User: Which surface of the target, a sporulation and cell division repeat protein from Enterobacterales, does this nanobody cover?
Target: MEPPKPKVEAPPAPKPEPKPVVEEKAAPTGKAYVVQLGALKNADKVNEIVGKLRGAGYRVYTSPSTPVQGKITRILVGPDASKDKLKGSLGELKQLSGLSGVVMGYTPN
Starting nanobody: QVQLQESGGGLVQAGGSLRLSCAASRSIRNISIWNWYRQPPGMQRELVATIDSDGLILYADSVKGRFTISRDRARNTVYLQMNSLKPEDTGVYYCNALYDYGDSYDVYQYWGQGTQVTVSS

Predicted complex (target, then binder):
Amino acid sequence: MEPPKPKVEAPPAPKPEPKPVVEEKAAPTGKAYVVQLGALKNADKVNEIVGKLRGAGYRVYTSPSTPVQGKITRILVGPDASKDKLKGSLGELKQLSGLSGVVMGYTPN
Amino acid sequence: QVQLQESGGGLVQAGGSLRLSCAASRSIRNISIWNWYRQPPGMQRELVATIDSDGLILYADSVKGRFTISRDRARNTVYLQMNSLKPEDTGVYYCNALYDYGDSYDVYQYWGQGTQVTVSS
């Protein structure tokens, strides 16, 4: 029922926001992108990477939402409406996570 | 023995449609992620579409809005519906499945043999 949409709190700088876009959850109906960063079976490593990326200000989520040791979990950055912004982040994402990501189109659930 | 088998490729005119299928042998269980990759002539293999067991679907930007990935869990099969095909979609399309098996550290996967898709102008 409740997909996340890009929440308005993506950047670290506190700027006046013109308005919140939409309730949700990620995934506007139209164009959104994510970085598919990697798929891991080590839940502790997933949680470590997620923590580092969130600490650097990135919107990060996983599929499934709760990593389980021995089960594949995908790490995703976004969603974001700007494909170019996500592409520009790939270098820092690799530096922080050790993973080379791919920008992909996001389909709302 | 064949573990993933693609079908549905062929020659089609630009603007046309094809539907690819990839069936996993019944001995493959616990597939968490299905992927379609393609390898255009003379280029490296690239991810086209992916679906996981939670229903998360992603597409390469170049095919978004034209291709649709879906799966049939009962038949252990994944599909790629390709509409509005362009000559740039020409290549060998590979099915790829990532699964949970044994070893807790490595992600293991199966690859199909590939099916040729040729889109003429």
């Amino acid at each position: 029922m409740e997909p996340p949409k890009p929440k308005v709190e993506a950047p670290p700088a506190p700027k006046p926001e013109p308005k919140p876009v939409v309730e949700e959850k990620a995934a506007p109906t139209g164009k959104a992108y994510v970085v598919q960063l990697g798929a891991l079976k080590n839940a502790d490593k997933v949680n470590e990477i997620v923590g580092k990326l969130r600490g650097a200000g990135y919107r990060v989520y996983t599929s499934p939402s709760t990593p389980v040791q021995g089960k594949i979990t995908r790490i995703l950055v976004g969603p974001d409406a700007s494909k170019d912004k996500l592409k520009g982040s790939l270098g820092e994402l690799k530096q922080l996570s050790g993973l080379s990501g791919v920008v992909m189109g996001y389909t709302p659930n | 023995q064949v573990q993933l088998q693609e079908s549905g490729g062929g020659l089609v005119q630009a603007g046309g449609s094809l539907r690819l299928s990839c069936a996993a042998s019944r001995s493959i269980r616990n597939i968490s992620i299905w992927n379609w990759y393609r390898q255009p002539p003379g280029m490296q293999r690239e991810l086209v579409a992916t679906i996981d067991s939670d229903g998360l679907i992603l597409y390469a930007d170049s095919v978004k809005g034209r291709f649709t990935i879906s799966r049939d869990r009962a038949r252990n099969t994944v599909y790629l519906q390709m509409n509005s095909l362009k000559p740039e979609d020409t290549g060998v399309y590979y099915c790829n499945a990532l699964y949970d098996y044994g070893d807790s550290y490595d992600v293991y996967q199966y690859w199909g043999q590939g099916t040729q898709v040729t889109v003429s102008s």

Reply: It covers a set of strands and their neighbouring loops. The binder's CDR2 and nearby framework lie against target V34, S63, R74, L76 and M104 to Y106, while CDR1 and CDR3 meet the loops around target K41 and I72. Numbering is sequential along each chain, not by an antibody scheme. The structures and binding effects, however plausible, are all computed rather than measured.

User: Evaluate the effect of Y105L, in the binder's CDR3, on affinity.

Reply: Predicted affinity increases, and this becomes the running best. The tyrosine only grazes target N42, whereas leucine rests against K41, N42 and Q69. Its compact, branched shape probably fits better among the carbon portions of these polar side chains.

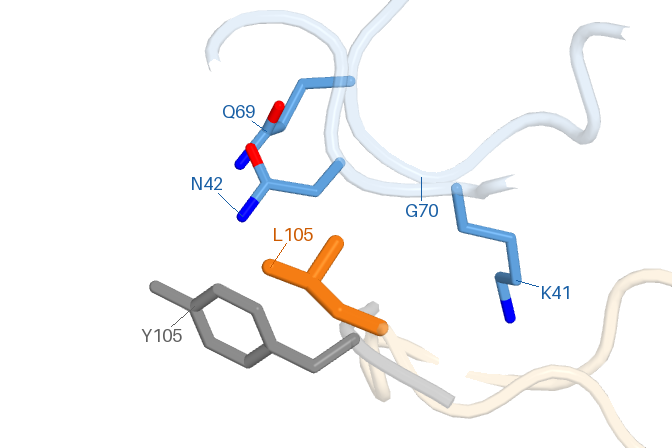
Y105L beside target K41, N42 and Q69, with the old side chain gray, the new one orange and target residues blue. Throughout, dashed lines are the polar contacts of just the one model drawn; the text goes by what most predictions agree on, which may be fewer bonds.

User: Consider L98I with D106N, both in CDR3. Do they raise, lower or preserve binding?

Reply: They lower predicted binding sharply, so neither is kept. Beforehand, binder L98 lightly touches target A39 and I72, and the backbone of D106 hydrogen-bonds to target K41. The variant has no reliable placement. Altered branching or the lost negative charge could matter, but this step cannot separate them.

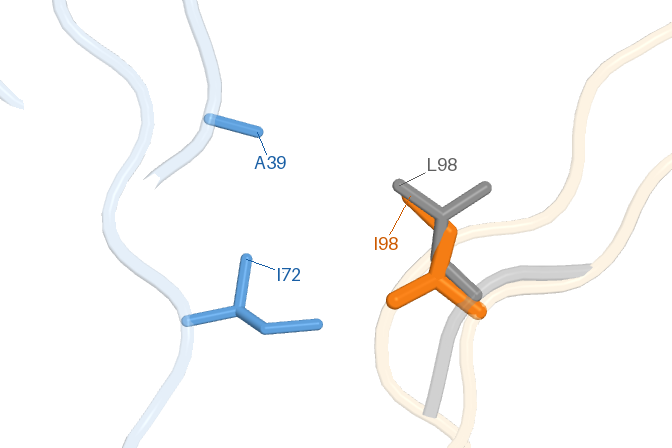
L98I overlaid on the earlier pose, near target A39 and I72.

User: Estimate whether L98P improves, impairs or maintains binding.

Reply: It likely impairs binding severely and is dropped. Proline sits against target I72 more closely than leucine does, but binder S32 and I33 in CDR1 lose their packing on that residue. The ring may distort the base of CDR3 and disturb its neighbours.

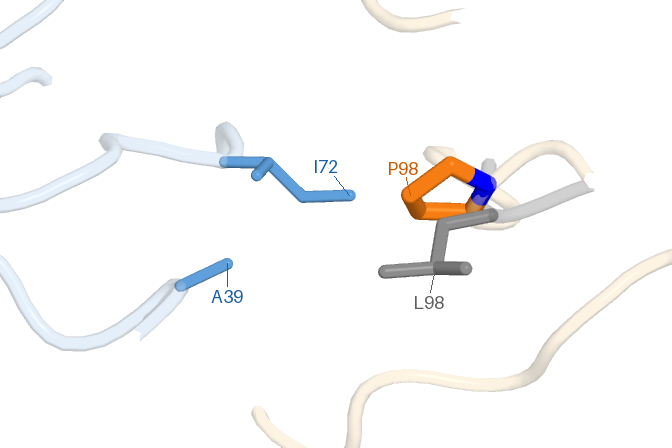
L98P with target A39 and I72.

User: In brief, what is the expected effect of L56H, in CDR2?

Reply: It is expected to diminish binding greatly, so leucine stays. Binder L56 lies against target L76, and with histidine no dependable pose emerges. A flat, polar ring is presumably a poor substitute in this contact between aliphatic side chains.

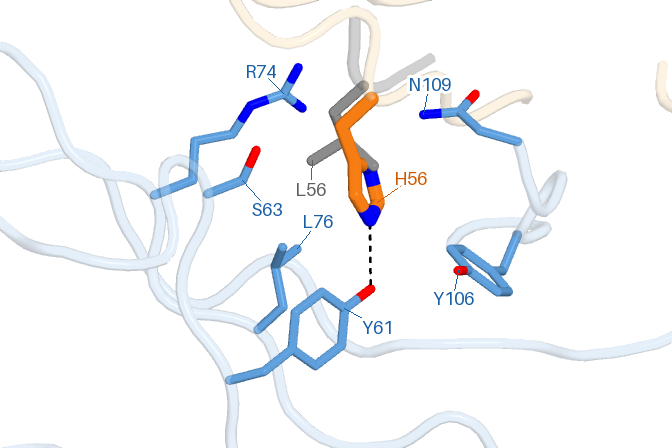
L56H among target S63, R74, L76 and Y106.

User: Classify T50D, also in CDR2: enhancing, neutral or detrimental?

Reply: Strongly detrimental in the prediction, and not kept. Threonine both hydrogen-bonds to target R74 and packs against it, while the aspartate variant cannot be placed with confidence. Binder D52 already forms a salt bridge with R74, so another acid may crowd like charges together while removing a useful methyl group.

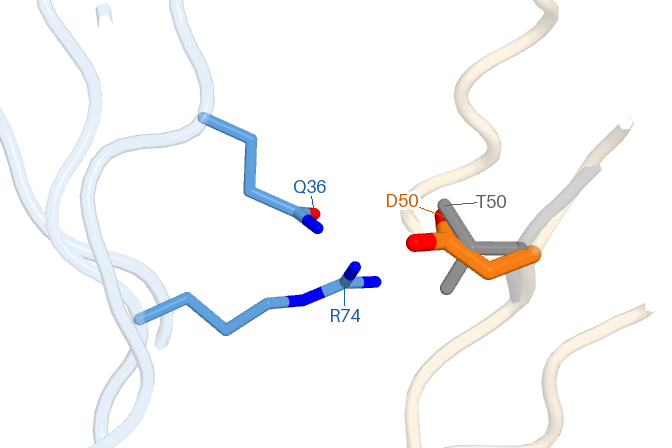
T50D overlaid on the earlier pose, near target Q36 and R74.

User: How does L98Y affect affinity?

Reply: Predicted affinity decreases, and the running best stands. Where leucine brushes target A39 and I72, tyrosine presses on A39 and the binder shifts position. The larger ring may fit only by displacing the rest of the interface.

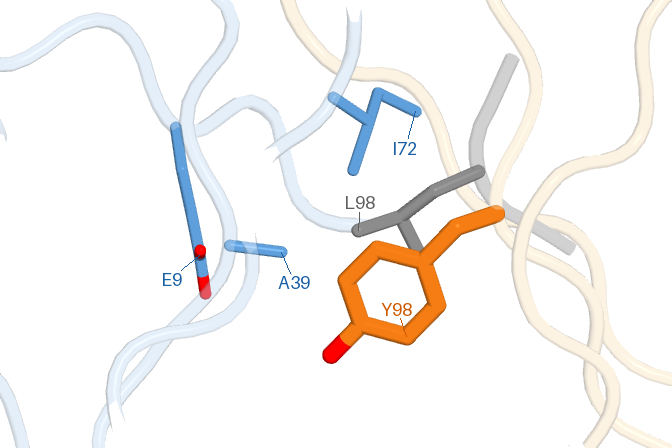
L98Y with target A39 and I72.

User: Take D100F and V107I together, in CDR3. Does binding rise, fall or hold?

Reply: It falls steeply in the prediction, and both are discarded. Binder D100 lies against target K71 and I72 and hydrogen-bonds to the I72 backbone, while V107 nestles against L40, K41 and I72. The variant finds no convincing pose. Phenylalanine cannot make that side-chain bond, and isoleucine adds bulk, so either could be responsible.

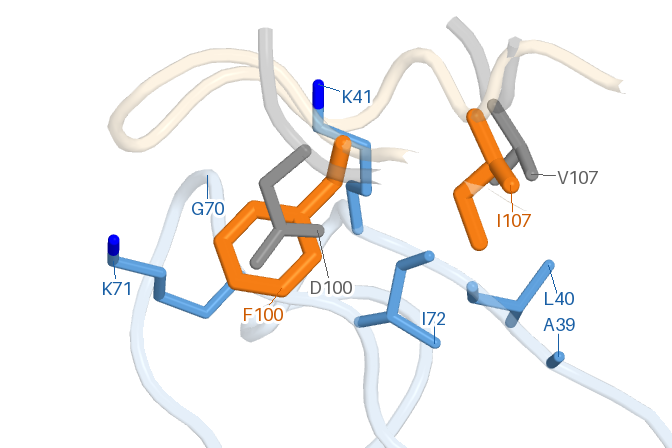
D100F and V107I overlaid on the earlier pose, near target L40, K41, K71 and I72.

User: Is L58I, in CDR2, likely to improve, impair or maintain binding?

Reply: It likely impairs binding badly, so L58 remains. Leucine covers a hydrophobic patch of target V34, M104 and Y106, and the isoleucine variant has no trustworthy placement. The two are equal in size, which suggests that the patch is sensitive to where the side chain branches.

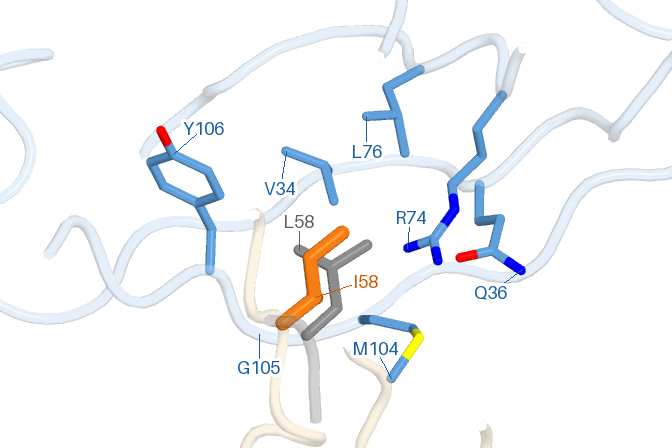
L58I facing target V34, M104 and Y106.

User: What is the expected effect of L105T?

Reply: Binding is expected to weaken greatly, and leucine is retained. Packing on target K41, N42 and Q69 dwindles to light touches on K41 and Q69, and binder T50 no longer packs on target R74. Threonine is probably too short and polar to fill the space.

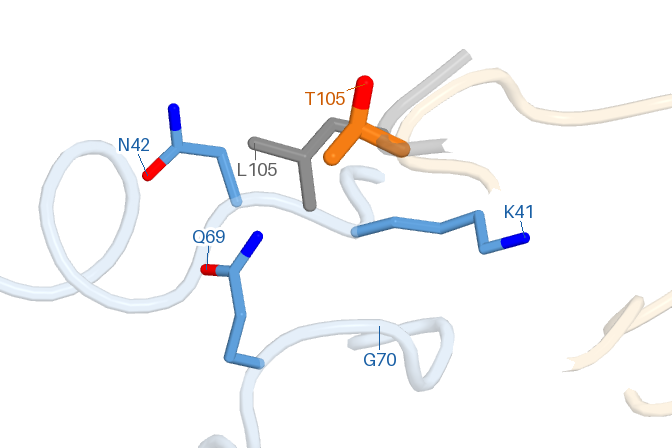
L105T beside target K41, N42 and Q69.

User: Is I57M in CDR2, combined with L105G, enhancing, neutral or detrimental?

Reply: Detrimental, by prediction, and neither carries forward. Binder I57 skims target Y106, and methionine adds only faint contacts with E24 and G105. Glycine at binder position 105 keeps just a trace of contact with target K41. The pose moves, and binder T50 loses its packing on R74. Removing leucine is a plausible cause, though it is not isolated here.

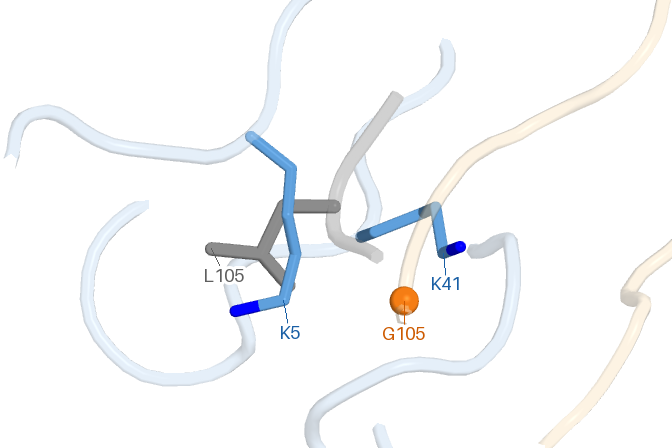
L105G near target K41, with the old binder overlaid on the new pose.

User: Evaluate L98G together with Y101F, in CDR3.

Reply: Predicted affinity drops sharply, so both are rejected. The original residues make only glancing contacts, L98 with target A39 and I72, and Y101 with K41, yet the variant lacks a reliable pose. Glycine might loosen the loop, or the tyrosine hydroxyl might matter, but the contacts do not settle it.

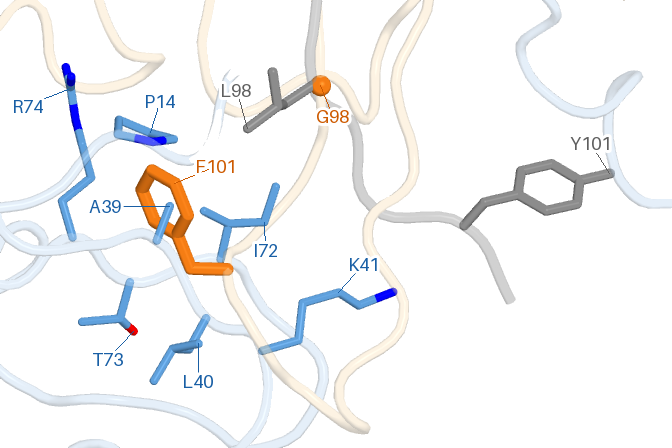
L98G and Y101F overlaid on the earlier pose, near target A39, K41 and I72.

User: Consider V107S. Does it raise, lower or preserve binding?

Reply: It greatly lowers predicted binding, and valine stays. Valine fits against target L40, K41 and I72, whereas serine leaves the complex without a credible pose. A small, polar side chain probably cannot cover this largely nonpolar spot.

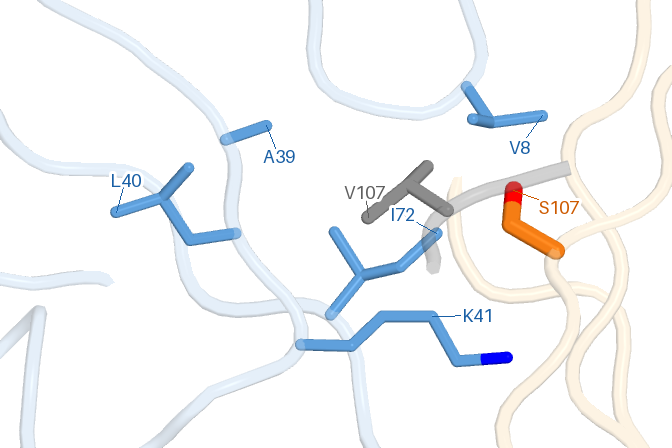
V107S with target L40, K41 and I72.

User: Estimate the effect of L98Q.

Reply: It likely impairs binding severely and is set aside. Leucine's light contacts with target A39 and I72 give way to an uncertain placement. Every variant replacing L98 so far fares worse, suggesting that its shape and hydrophobicity support the binder's own loops.

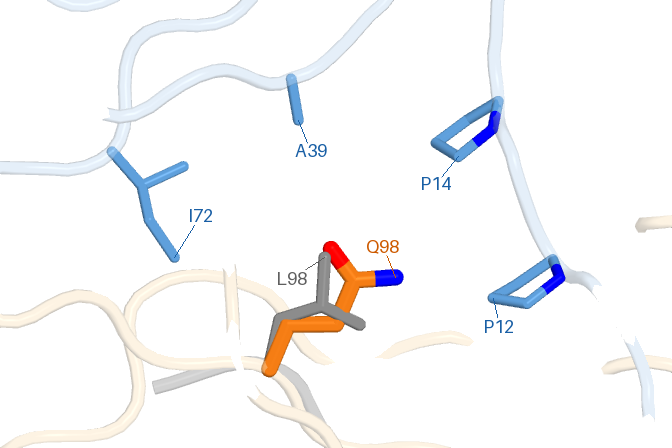
L98Q overlaid on the earlier pose, near target A39 and I72.

User: Briefly, what is expected of Y108D, in CDR3?

Reply: It is expected to enhance binding, and it joins Y105L in the running best. Neither tyrosine nor aspartate contacts the target consistently, so contacts do not explain the gain. Added negative charge might suit a surface bearing K41, K71 and R74, but that is conjecture.

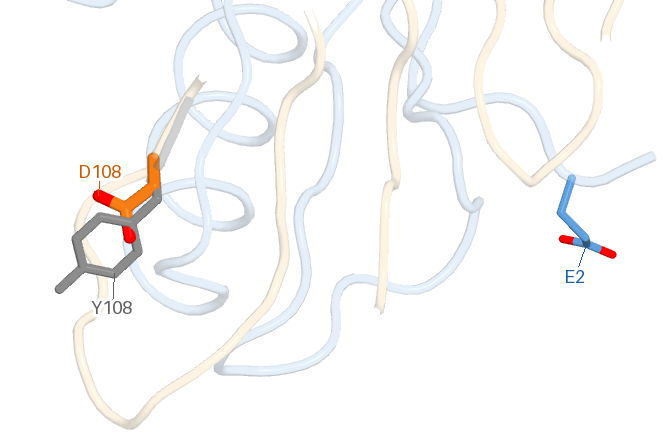
Y108D with target E2.

User: Classify L56V with L105H: enhancing, neutral or detrimental?

Reply: Strongly detrimental as modelled, so both leucines stay. Valine keeps the backbone hydrogen bond from binder position 56 to target R74 but loses the packing on S63 and L76. Histidine merely grazes target K41 and gives up N42 and Q69. The binder shifts, and its V107 leaves target L40. Both sites lose packing, so neither takes the blame alone.

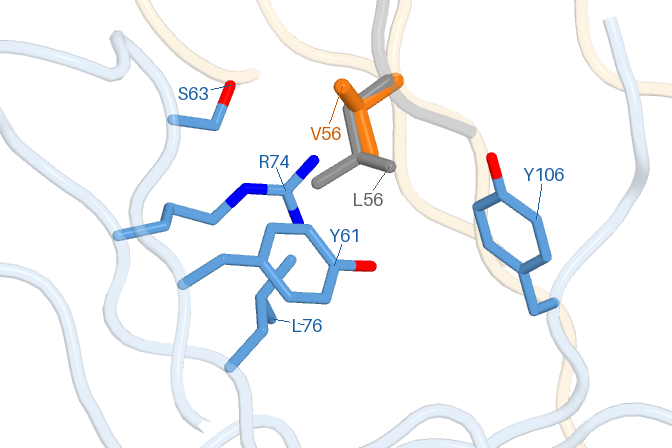
L56V among target S63, R74 and L76.

User: What does V107T do to affinity?

Reply: Predicted affinity decreases, and the substitution is dropped. Threonine holds none of valine's contacts with target L40, K41 and I72 steadily. Binder Y99 gains a backbone hydrogen bond to K41, but L56 loses its bond to R74, D100 its packing on I72, and L105 its packing on N42. Since threonine nearly matches valine in shape, its polarity is the likely problem.

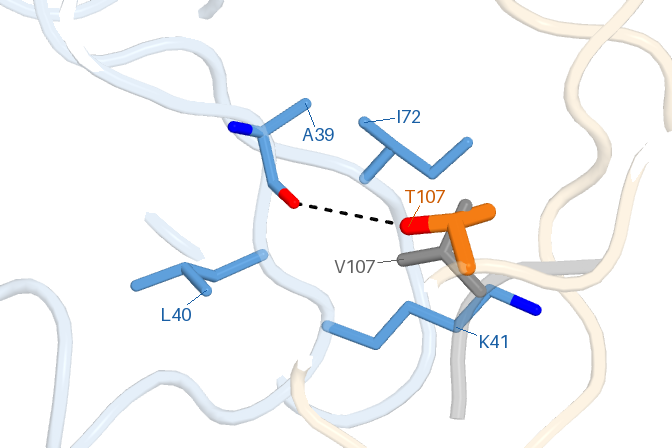
V107T with target L40, K41 and I72.

User: Do Y99S and D106E, both in CDR3, raise, lower or preserve binding?

Reply: They raise predicted binding, and both enter the running best. Tyrosine brushes target I72, and serine brushes K41 as well. Glutamate only touches K41 lightly, without the backbone hydrogen bond made by D106, and binder K64 loses its bond to the backbone of target A32. These changes do not explain the gain, and neither substitution can be credited alone.

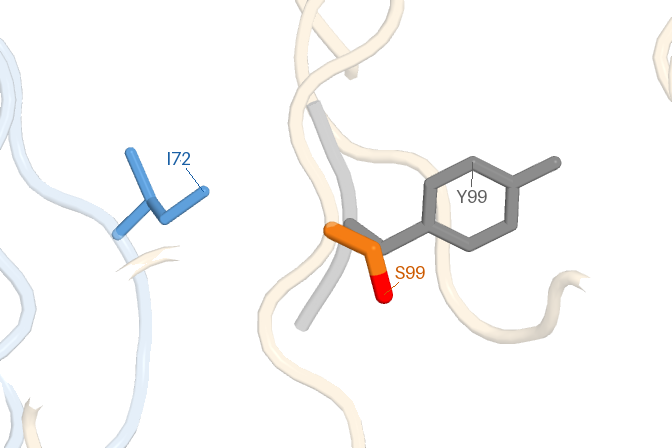
Y99S near target I72.

User: Which design is best overall?

Reply: The one carrying Y105L, Y108D, Y99S and D106E, all in CDR3. Its predicted binding is far better than the starting design's, and its interface is modelled with confidence.
Final nanobody: QVQLQESGGGLVQAGGSLRLSCAASRSIRNISIWNWYRQPPGMQRELVATIDSDGLILYADSVKGRFTISRDRARNTVYLQMNSLKPEDTGVYYCNALSDYGDSLEVDQYWGQGTQVTVSS

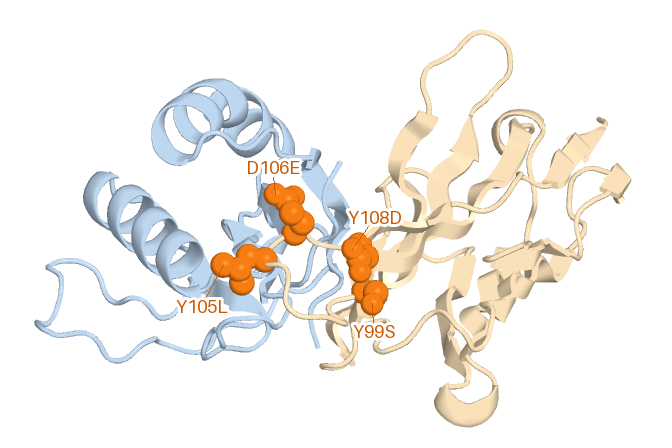
The whole final complex, with the target pale blue, the binder pale orange and side chains that differ from the start as orange spheres.

User: What does this target want from a binder?

Reply: In CDR2, the predictions favor leucine at binder position 58 against target V34, M104 and Y106, and leucine at 56 against S63 and L76. They favor keeping T50 beside target R74, with D52 supplying the salt bridge.

In CDR3, they favor leucine at 105 against target K41, N42 and Q69, nonpolar valine at 107 against L40, K41 and I72, and leucine at 98 despite its slight contact. Aspartate is favored at 108, and S99 with E106 as a pair. Binder D100 hydrogen-bonds to the target's I72 backbone, while the backbones of D100 and S104 bond to K41.

Other contacts persist but are untested by substitution: binder S32 and I33 on target I72, L47 on M104, the Y59 backbone with G105, and D61 with Y33 and K83.

The predictions argue against polar or shorter replacements at 56, 105 and 107, altered branching at 58, an acid at 50, and replacing L98.